Side-chain changes in a minibinder against an acyl-CoA dehydrogenase/oxidase domain protein

The target is an acyl-CoA dehydrogenase/oxidase C-terminal domain-containing protein from Actinomycetes.

Target sequence: MRREWPQSASSYAQTVSDVVRSLDGVEAARRAEAKPGHRAEVVRPRLEALGALSLDPWGDEEESAAAALAVREAGRAVLPWPLVHVLSVPPPARDDCGGVHLVLGKCTALDHADVVANPAAVDLRDGRVFSVTVDRHRHAPLDPFGCDVRLAGRETGPPLDGAVEMHLLLDAFWVAGALAEAAELALRHARERRQFGVPIGRFGEIRWRIADLLLARDSLDELARYTWWLMQAGQAGRADLLALRVQMVESAQSVLAHTHQILGAMGLCEEHDLAVIDRHLQPVLRRPVGRMGSTALLTGRVRQDGFAALFPVPARPHR

Starting binder sequence: MTEEEKRFIRILSHIAYNLAKAMKEELSEEEYEELVSQFLDILEEAIENPEEMKKIFFPGYRD

In silico complex, binder last:
Amino acid sequence: MRREWPQSASSYAQTVSDVVRSLDGVEAARRAEAKPGHRAEVVRPRLEALGALSLDPWGDEEESAAAALAVREAGRAVLPWPLVHVLSVPPPARDDCGGVHLVLGKCTALDHADVVANPAAVDLRDGRVFSVTVDRHRHAPLDPFGCDVRLAGRETGPPLDGAVEMHLLLDAFWVAGALAEAAELALRHARERRQFGVPIGRFGEIRWRIADLLLARDSLDELARYTWWLMQAGQAGRADLLALRVQMVESAQSVLAHTHQILGAMGLCEEHDLAVIDRHLQPVLRRPVGRMGSTALLTGRVRQDGFAALFPVPARPHR
Amino acid sequence: MTEEEKRFIRILSHIAYNLAKAMKEELSEEEYEELVSQFLDILEEAIENPEEMKKIFFPGYRD
Repeated sequence: MRREWPQSASSYAQTVSDVVRSLDGVEAARRAEAKPGHRAEVVRPRLEALGALSLDPWGDEEESAAAALAVREAGRAVLPWPLVHVLSVPPPARDDCGGVHLVLGKCTALDHADVVANPAAVDLRDGRVFSVTVDRHRHAPLDPFGCDVRLAGRETGPPLDGAVEMHLLLDAFWVAGALAEAAELALRHARERRQFGVPIGRFGEIRWRIADLLLARDSLDELARYTWWLMQAGQAGRADLLALRVQMVESAQSVLAHTHQILGAMGLCEEHDLAVIDRHLQPVLRRPVGRMGSTALLTGRVRQDGFAALFPVPARPHR
Repeated sequence: MTEEEKRFIRILSHIAYNLAKAMKEELSEEEYEELVSQFLDILEEAIENPEEMKKIFFPGYRD
């Protein structure tokens, strides 16, 4: 028996997929790297025409699902627009804040902060809100749209309640999309690349790498959906979102590592779609914290809440 | 067990393994044993009652 998203959300996701394809998928990210105006002049208008920038992820089941799936489809191409940051702004705040970034303590750089109006930053631990001033675009190799920023305490303005949790949730959908595309690159290469007269997908090492990366991809996708449903039910706690982030980082590491190994030297080319996906994922995987920081936050939260709070199973009458 | 049920168990096991492994360095031995015991209880229930556990972990699904 299959589990399915609401049909209206799946149909909307297909429309987002068609728009992403019309932008040539991952090539849109390359174009935005090469051309400073590409994000604002080409990508944003397509998302606006689709209604993607005005979705309410806190809305009813259908609209919330549409937002999550739209983020996942945009993630498949690492589409060069801060859709997660935009959709993480609670609707009452959207007239005053164009995007929400997550920070933890000191911060010197934020992703895409130069293309949204009045960006805010929210501290992951204590929820303190900062206004963001962009100093410059960094042009770093693993941070193509990173901006050097200054944060100032924000004393007034609409509340951003729930933005941290929503940002964590939508990051996982974005990454799940990107990992689905990376997995497809691996599968295609294994079918098409030949050695000793057969596709390399016939070799045992390649087969176990494919099995591992598909499991990692699917584990993130299913945990993201579960966490989305907990949030819809009003039952998602901070530990659930931090567990999702830890799984997100672990799945990304596994899928990217296996895909690079399967592609070999070809996957190291900066022009290859895998290299584009990889460098555009790195800011998401490192901000506000990387693997070690995400794990420390999860562990601290589970100690505070108790171990049974993570993936609670209803009490059984007898066992 | 159906192929879909096997896939569910494999995914749940993989998530549990990754979370436990990630937290192991941060936890005391006693804390780690408690965490692993909780995850094993979840996995045992999923093996015994896979359709009920799918409903618990994916409550928005309709057949």

All structures and binding effects described here, however credible, are computed and have not been measured.

1. The first variant changes the binder's glutamate 5 to glutamine, serine 13 to glycine and glutamate 51 to lysine. None of the original residues makes steady contact with the target. The combination is predicted to be neutral, so the starting design remains the reference. The replacements also stay clear of the target, which probably explains why even a charge reversal is tolerated.

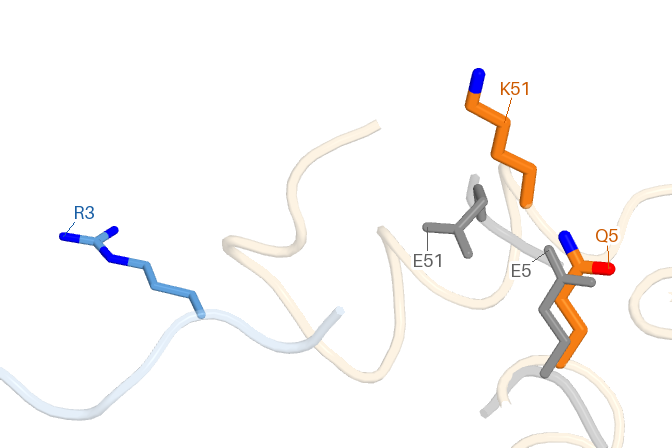
Glutamate 51 to lysine and glutamate 5 to glutamine are shown with target Arg3, with old side chains in gray, new ones in orange and target residues in blue. Each close-up shows one of several predicted models, with close polar atoms joined by dashes; a bond that most other predictions lack is treated as absent in the text.

2. The binder's glutamate 4 goes to aspartate, glutamate 26 to phenylalanine and aspartate 41 to glutamate. Of these only Glu26, in helix 1, engages the target, lying against Ala296 and Thr299 with a backbone hydrogen bond to Arg303. The variant is expected to be a stronger binder and becomes the reference. Phe26 keeps those contacts and adds target Met292 and Thr295, while Asp4 only grazes the target and Glu41 stays free. A ring plausibly suits this uncharged helical surface better than a carboxylate, though its contribution is not isolated.

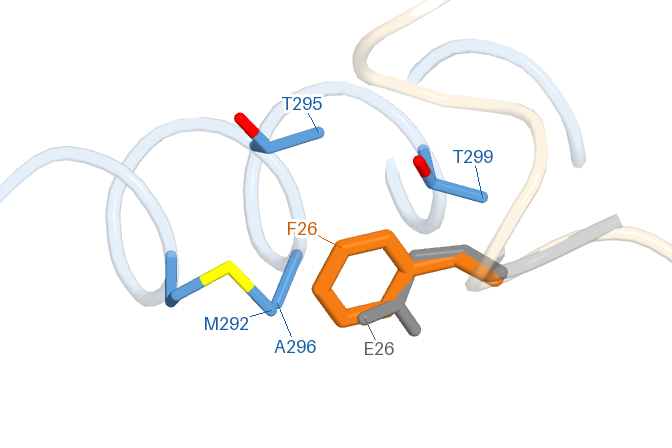
Glutamate 26 to phenylalanine is shown with target Met292, Thr295, Ala296 and Thr299.

3. This variant takes the binder's glutamate 34 to lysine, leucine 35 to arginine and isoleucine 56 to valine. Glu34 and Leu35, in helix 2, rest on target Phe307, and Ile56 rests on Pro314. It scores far below the reference. Both new basic residues lose Phe307, as does the binder's Glu31, and Val56 shifts to target Pro312. Uncovering the aromatic ring of Phe307 is a likely cost.

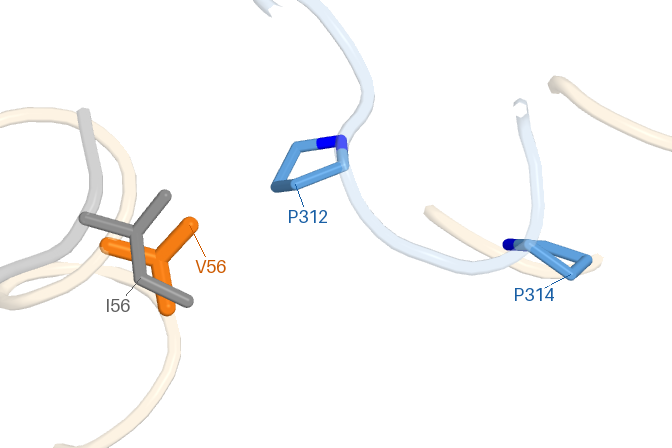
Isoleucine 56 to valine is shown with target Pro312 and Pro314.

4. Serine 28 to threonine alters a binder loop residue that brushes target Arg303, and phenylalanine 57 to serine alters a helix 3 residue that contacts target Tyr226 and Phe311. The pair is predicted to diminish binding. Neither replacement holds a steady contact, and the binder's Ile42 also leaves Phe311. Serine is presumably too small to fill the space beside the target's aromatic rings.

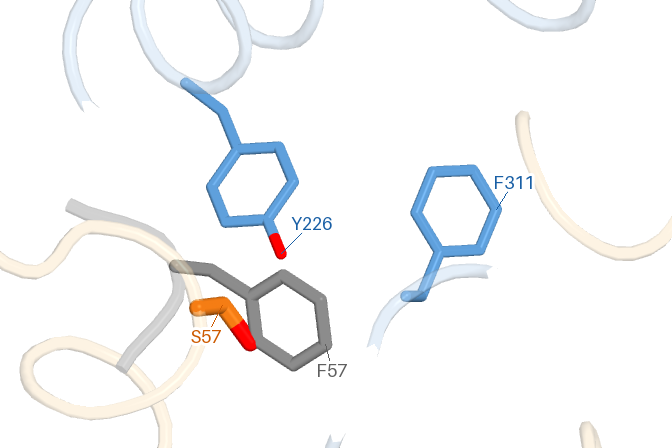
Phenylalanine 57 to serine is shown with target Tyr226 and Phe311.

5. In binder helix 2, phenylalanine 39 goes to isoleucine and glutamate 45 to proline. Phe39 touches target Phe311, and Glu45 forms a salt bridge with Arg316. The calculation disfavors this variant. Both positions lose their contacts, and the binder's Phe57 comes away from Phe311. Reduced packing may be responsible, and proline, which lacks a backbone NH, may also disturb the helix.

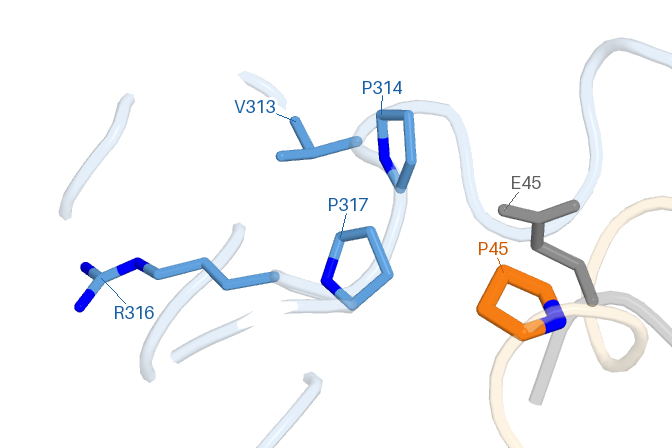
Glutamate 45 to proline is shown with target Val313, Pro314, Arg316 and Pro317.

6. The binder's glutamine 38 goes to tyrosine, phenylalanine 57 to tyrosine and phenylalanine 58 to leucine. In the reference, Gln38 touches target Ala308, Phe57 touches Tyr226 and Phe311, and Phe58 touches Glu222. The mutations are predicted to boost binding, and this variant becomes the reference. Tyr38 lies against Phe307 and Ala308 and hydrogen-bonds to the target backbone at Ala308, Leu310 and Phe311. Tyr57 retains the aromatic packing and adds a hydrogen bond to the Phe311 backbone, whereas Leu58 makes little contact. Tyrosine seems well matched here because its ring covers nonpolar surface while its hydroxyl can meet backbone groups left available in a loop.

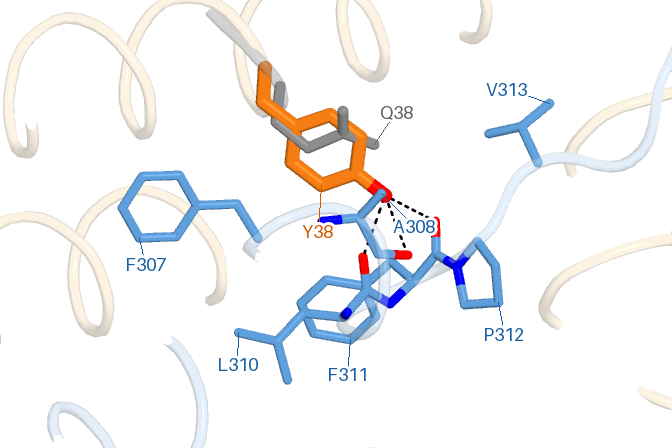
Glutamine 38 to tyrosine is shown with target Phe307, Ala308, Leu310 and Phe311.

7. Glutamate 25 to arginine changes a binder residue that skims target Met292, and tyrosine 38 to alanine changes the one bonded to the backbone around Leu310. A weaker binder is expected. Arg25 settles against Met292, but Ala38 keeps only target Ala308, losing Phe307 and the hydrogen bonds. This supports a role for Tyr38, although the arginine's effect cannot be separated.

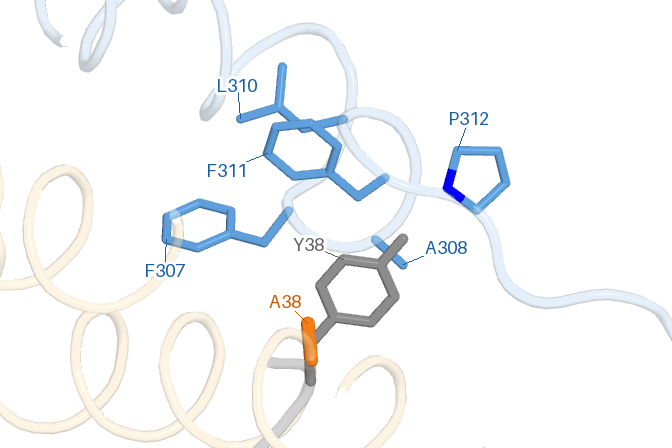
Tyrosine 38 to alanine is shown with target Phe307, Ala308, Leu310 and Phe311.

8. Here the binder's phenylalanine 26 goes to threonine and tyrosine 57 to valine. The former covers the target helix from Met292 to Thr299, and the latter contacts Tyr226 and Phe311. The effect is predicted to be strongly deleterious. Thr26 gains a hydrogen bond to target Thr299 but loses Met292 and Ala296, and Val57 retains only Tyr226. Short, branched side chains apparently cannot replace the reach of the rings.

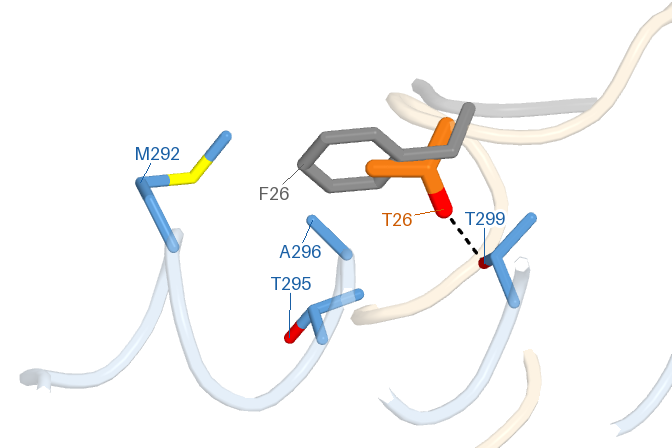
Phenylalanine 26 to threonine is shown with target Met292, Thr295, Ala296 and Thr299.

9. The binder's phenylalanine 26 goes to tryptophan, leucine 27 to isoleucine and phenylalanine 39 to aspartate. Phe26 lies on the helix around target Thr295, Leu27 on Thr299 and Phe307, and Phe39 on Phe311. The variant is expected to be a much weaker binder. The binder shifts on the target: Trp26 keeps the packing but loses the backbone bond to Arg303, Ile27 moves to Arg303, and Asp39 leaves Phe311 for Phe307 and Pro312. The binder's Arg7 also loses its salt bridge to target Glu222. Placing a carboxylate among nonpolar residues is probably costly, so the result says little about tryptophan alone.

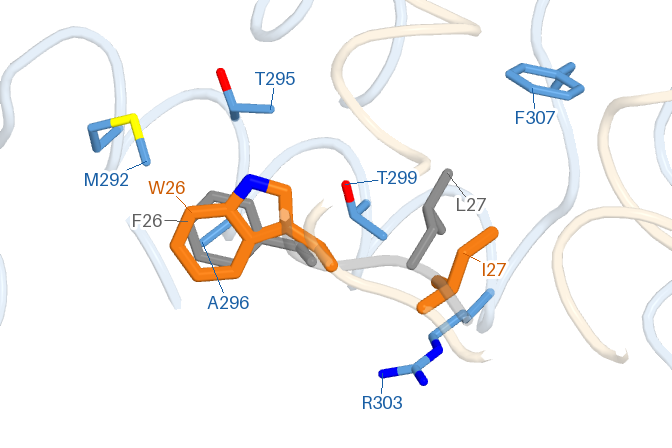
Phenylalanine 26 to tryptophan and leucine 27 to isoleucine are shown with target Met292, Thr299, Arg303 and Phe307.

10. In binder helix 2, leucine 35 goes to arginine, tyrosine 38 to arginine and glutamate 48 to phenylalanine. Leu35 and Tyr38 both contact target Phe307, with Tyr38 also bonded to the nearby backbone, while Glu48 has no steady partner. The calculation strongly disfavors the combination. The binder is again displaced, Arg35 only grazes target Val302, and neither Arg38 nor Phe48 finds a stable contact. As in variant 3, positive charge appears to be a poor substitute for packing against Phe307.

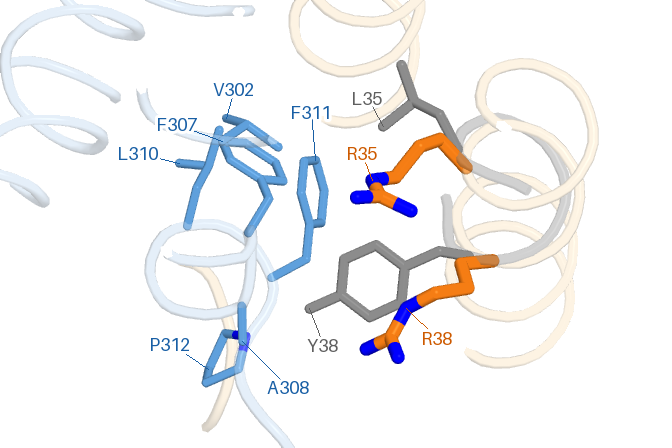
Tyrosine 38 to arginine and leucine 35 to arginine are shown with target Val302, Phe307, Ala308 and Phe311.

11. Asparagine 49 to lysine falls in a binder loop, and lysine 54 to methionine in helix 3. Neither original residue steadily touches the target. The variant scores above the reference and replaces it. Met54 packs against target Met1, as the binder's Asp4 now does too, which may account for the gain. Lys49 sits near the like-charged target Arg316, so its contacts offer no explanation.

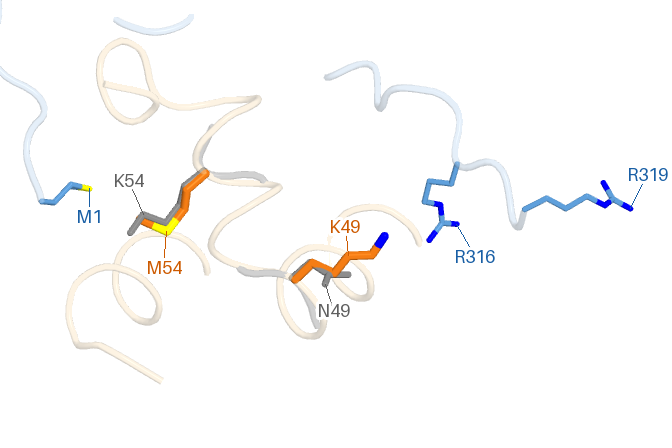
Asparagine 49 to lysine and lysine 54 to methionine are shown with target Met1, Arg316 and Arg319.

12. The binder's histidine 14 goes to aspartate, leucine 27 to glutamine and tyrosine 38 to tryptophan. His14, in helix 1, rests on target Leu215, Ala216 and Ser219 and hydrogen-bonds to the serine. Leu27 touches Thr299 and Phe307, and Tyr38 holds the stretch from Phe307 to Phe311. Binding is predicted to diminish sharply. The binder cannot be placed reliably, so no new contacts can be assigned. Altering these well-engaged positions together may simply remove too much of the fit.

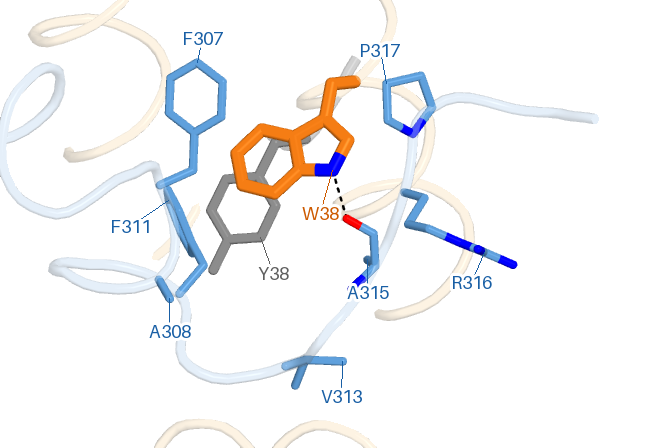
Tyrosine 38 to tryptophan is shown with target Phe307, Ala308, Phe311 and Val313.

13. Leucine 35 to methionine changes the binder's contact with target Phe307, and glutamate 45 to tryptophan changes its salt bridge partner for Arg316. The variant scores about level with the reference, which is retained. Met35 stays on Phe307, and Trp45 spreads over target Val313, Arg316 and Pro317. Methionine seems an adequate nonpolar substitute, and the new packing may offset the lost salt bridge.

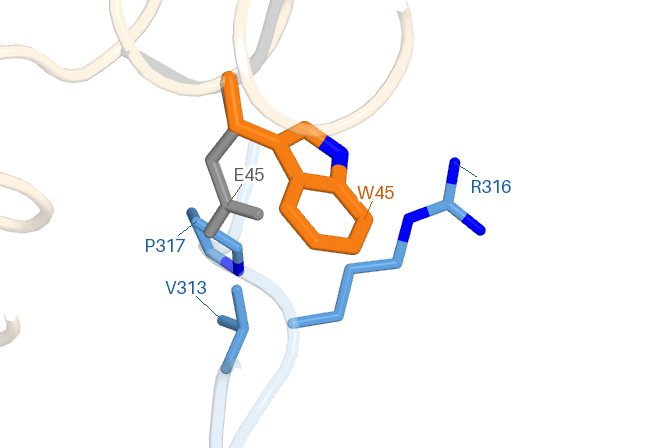
Glutamate 45 to tryptophan is shown with target Val313, Arg316 and Pro317.

14. The binder's histidine 14 goes to tyrosine, alanine 22 to lysine and tyrosine 57 to phenylalanine. His14 hydrogen-bonds to target Ser219 and Tyr57 to the Phe311 backbone, while Ala22 lightly touches Val246, Glu250 and Thr295. The set is predicted to be deleterious. Tyr14 and Phe57 preserve the packing but lose those hydrogen bonds. Lys22 gains a salt bridge to target Glu250, yet also approaches the like-charged Arg291. The missing hydrogen bonds and this repulsion could each contribute.

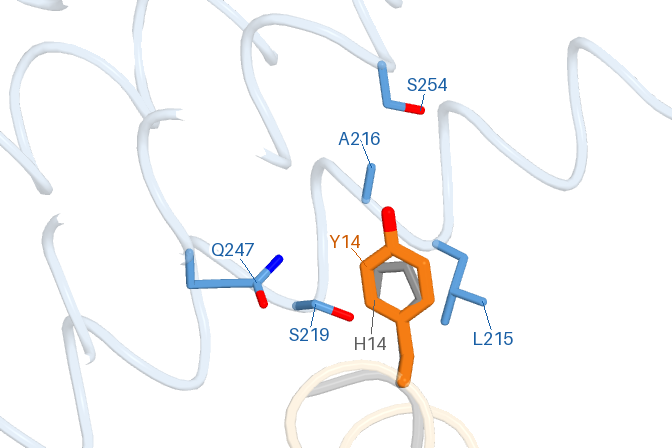
Histidine 14 to tyrosine is shown with target Leu215, Ala216 and Ser219.

The best design is variant 11, which carries forward the mutations of variants 2 and 6. It is expected to be a much stronger binder than the starting design, and its interface is modelled with confidence.

Final binder sequence: MTEDEKRFIRILSHIAYNLAKAMKEFLSEEEYEELVSYFLEILEEAIEKPEEMMKIYLPGYRD

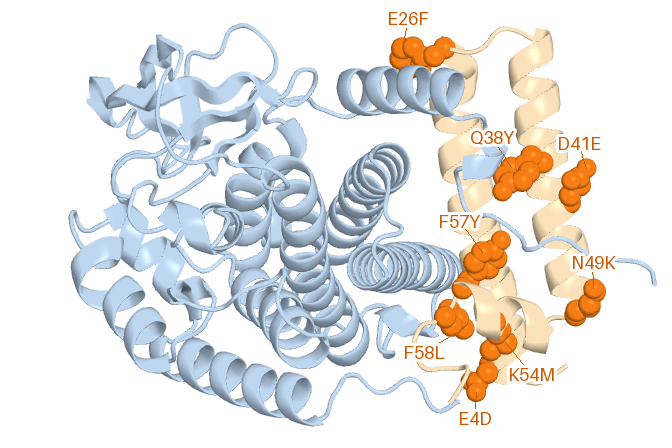
The final complex is shown with the target in pale blue, the binder in pale orange and the side chains that differ from the start as orange spheres.

The predictions favor a binder that covers the target's Phe307 and Phe311 and hydrogen-bonds to the adjacent backbone. Tyrosines at binder positions 38 and 57 do both, supported by nonpolar residues such as Leu27, Leu35 and Phe39. Phenylalanine is favored at position 26, against the target helix from Met292 to Thr299, and methionine at 54 may help by reaching target Met1. His14 appears worth keeping for its bond to target Ser219. Also in helix 1, Arg7 pairs with target Asp218 and Glu222, while Ile11, Ile15, Leu19 and Met23 supply packing, although these residues are never varied.

The calculations disfavor variants with short side chains at binder positions 26, 38 or 57, arginine at 35 or 38, aspartate at 14 or 39, or proline at 45. Because every variant combines mutations, these preferences for individual positions remain inferences.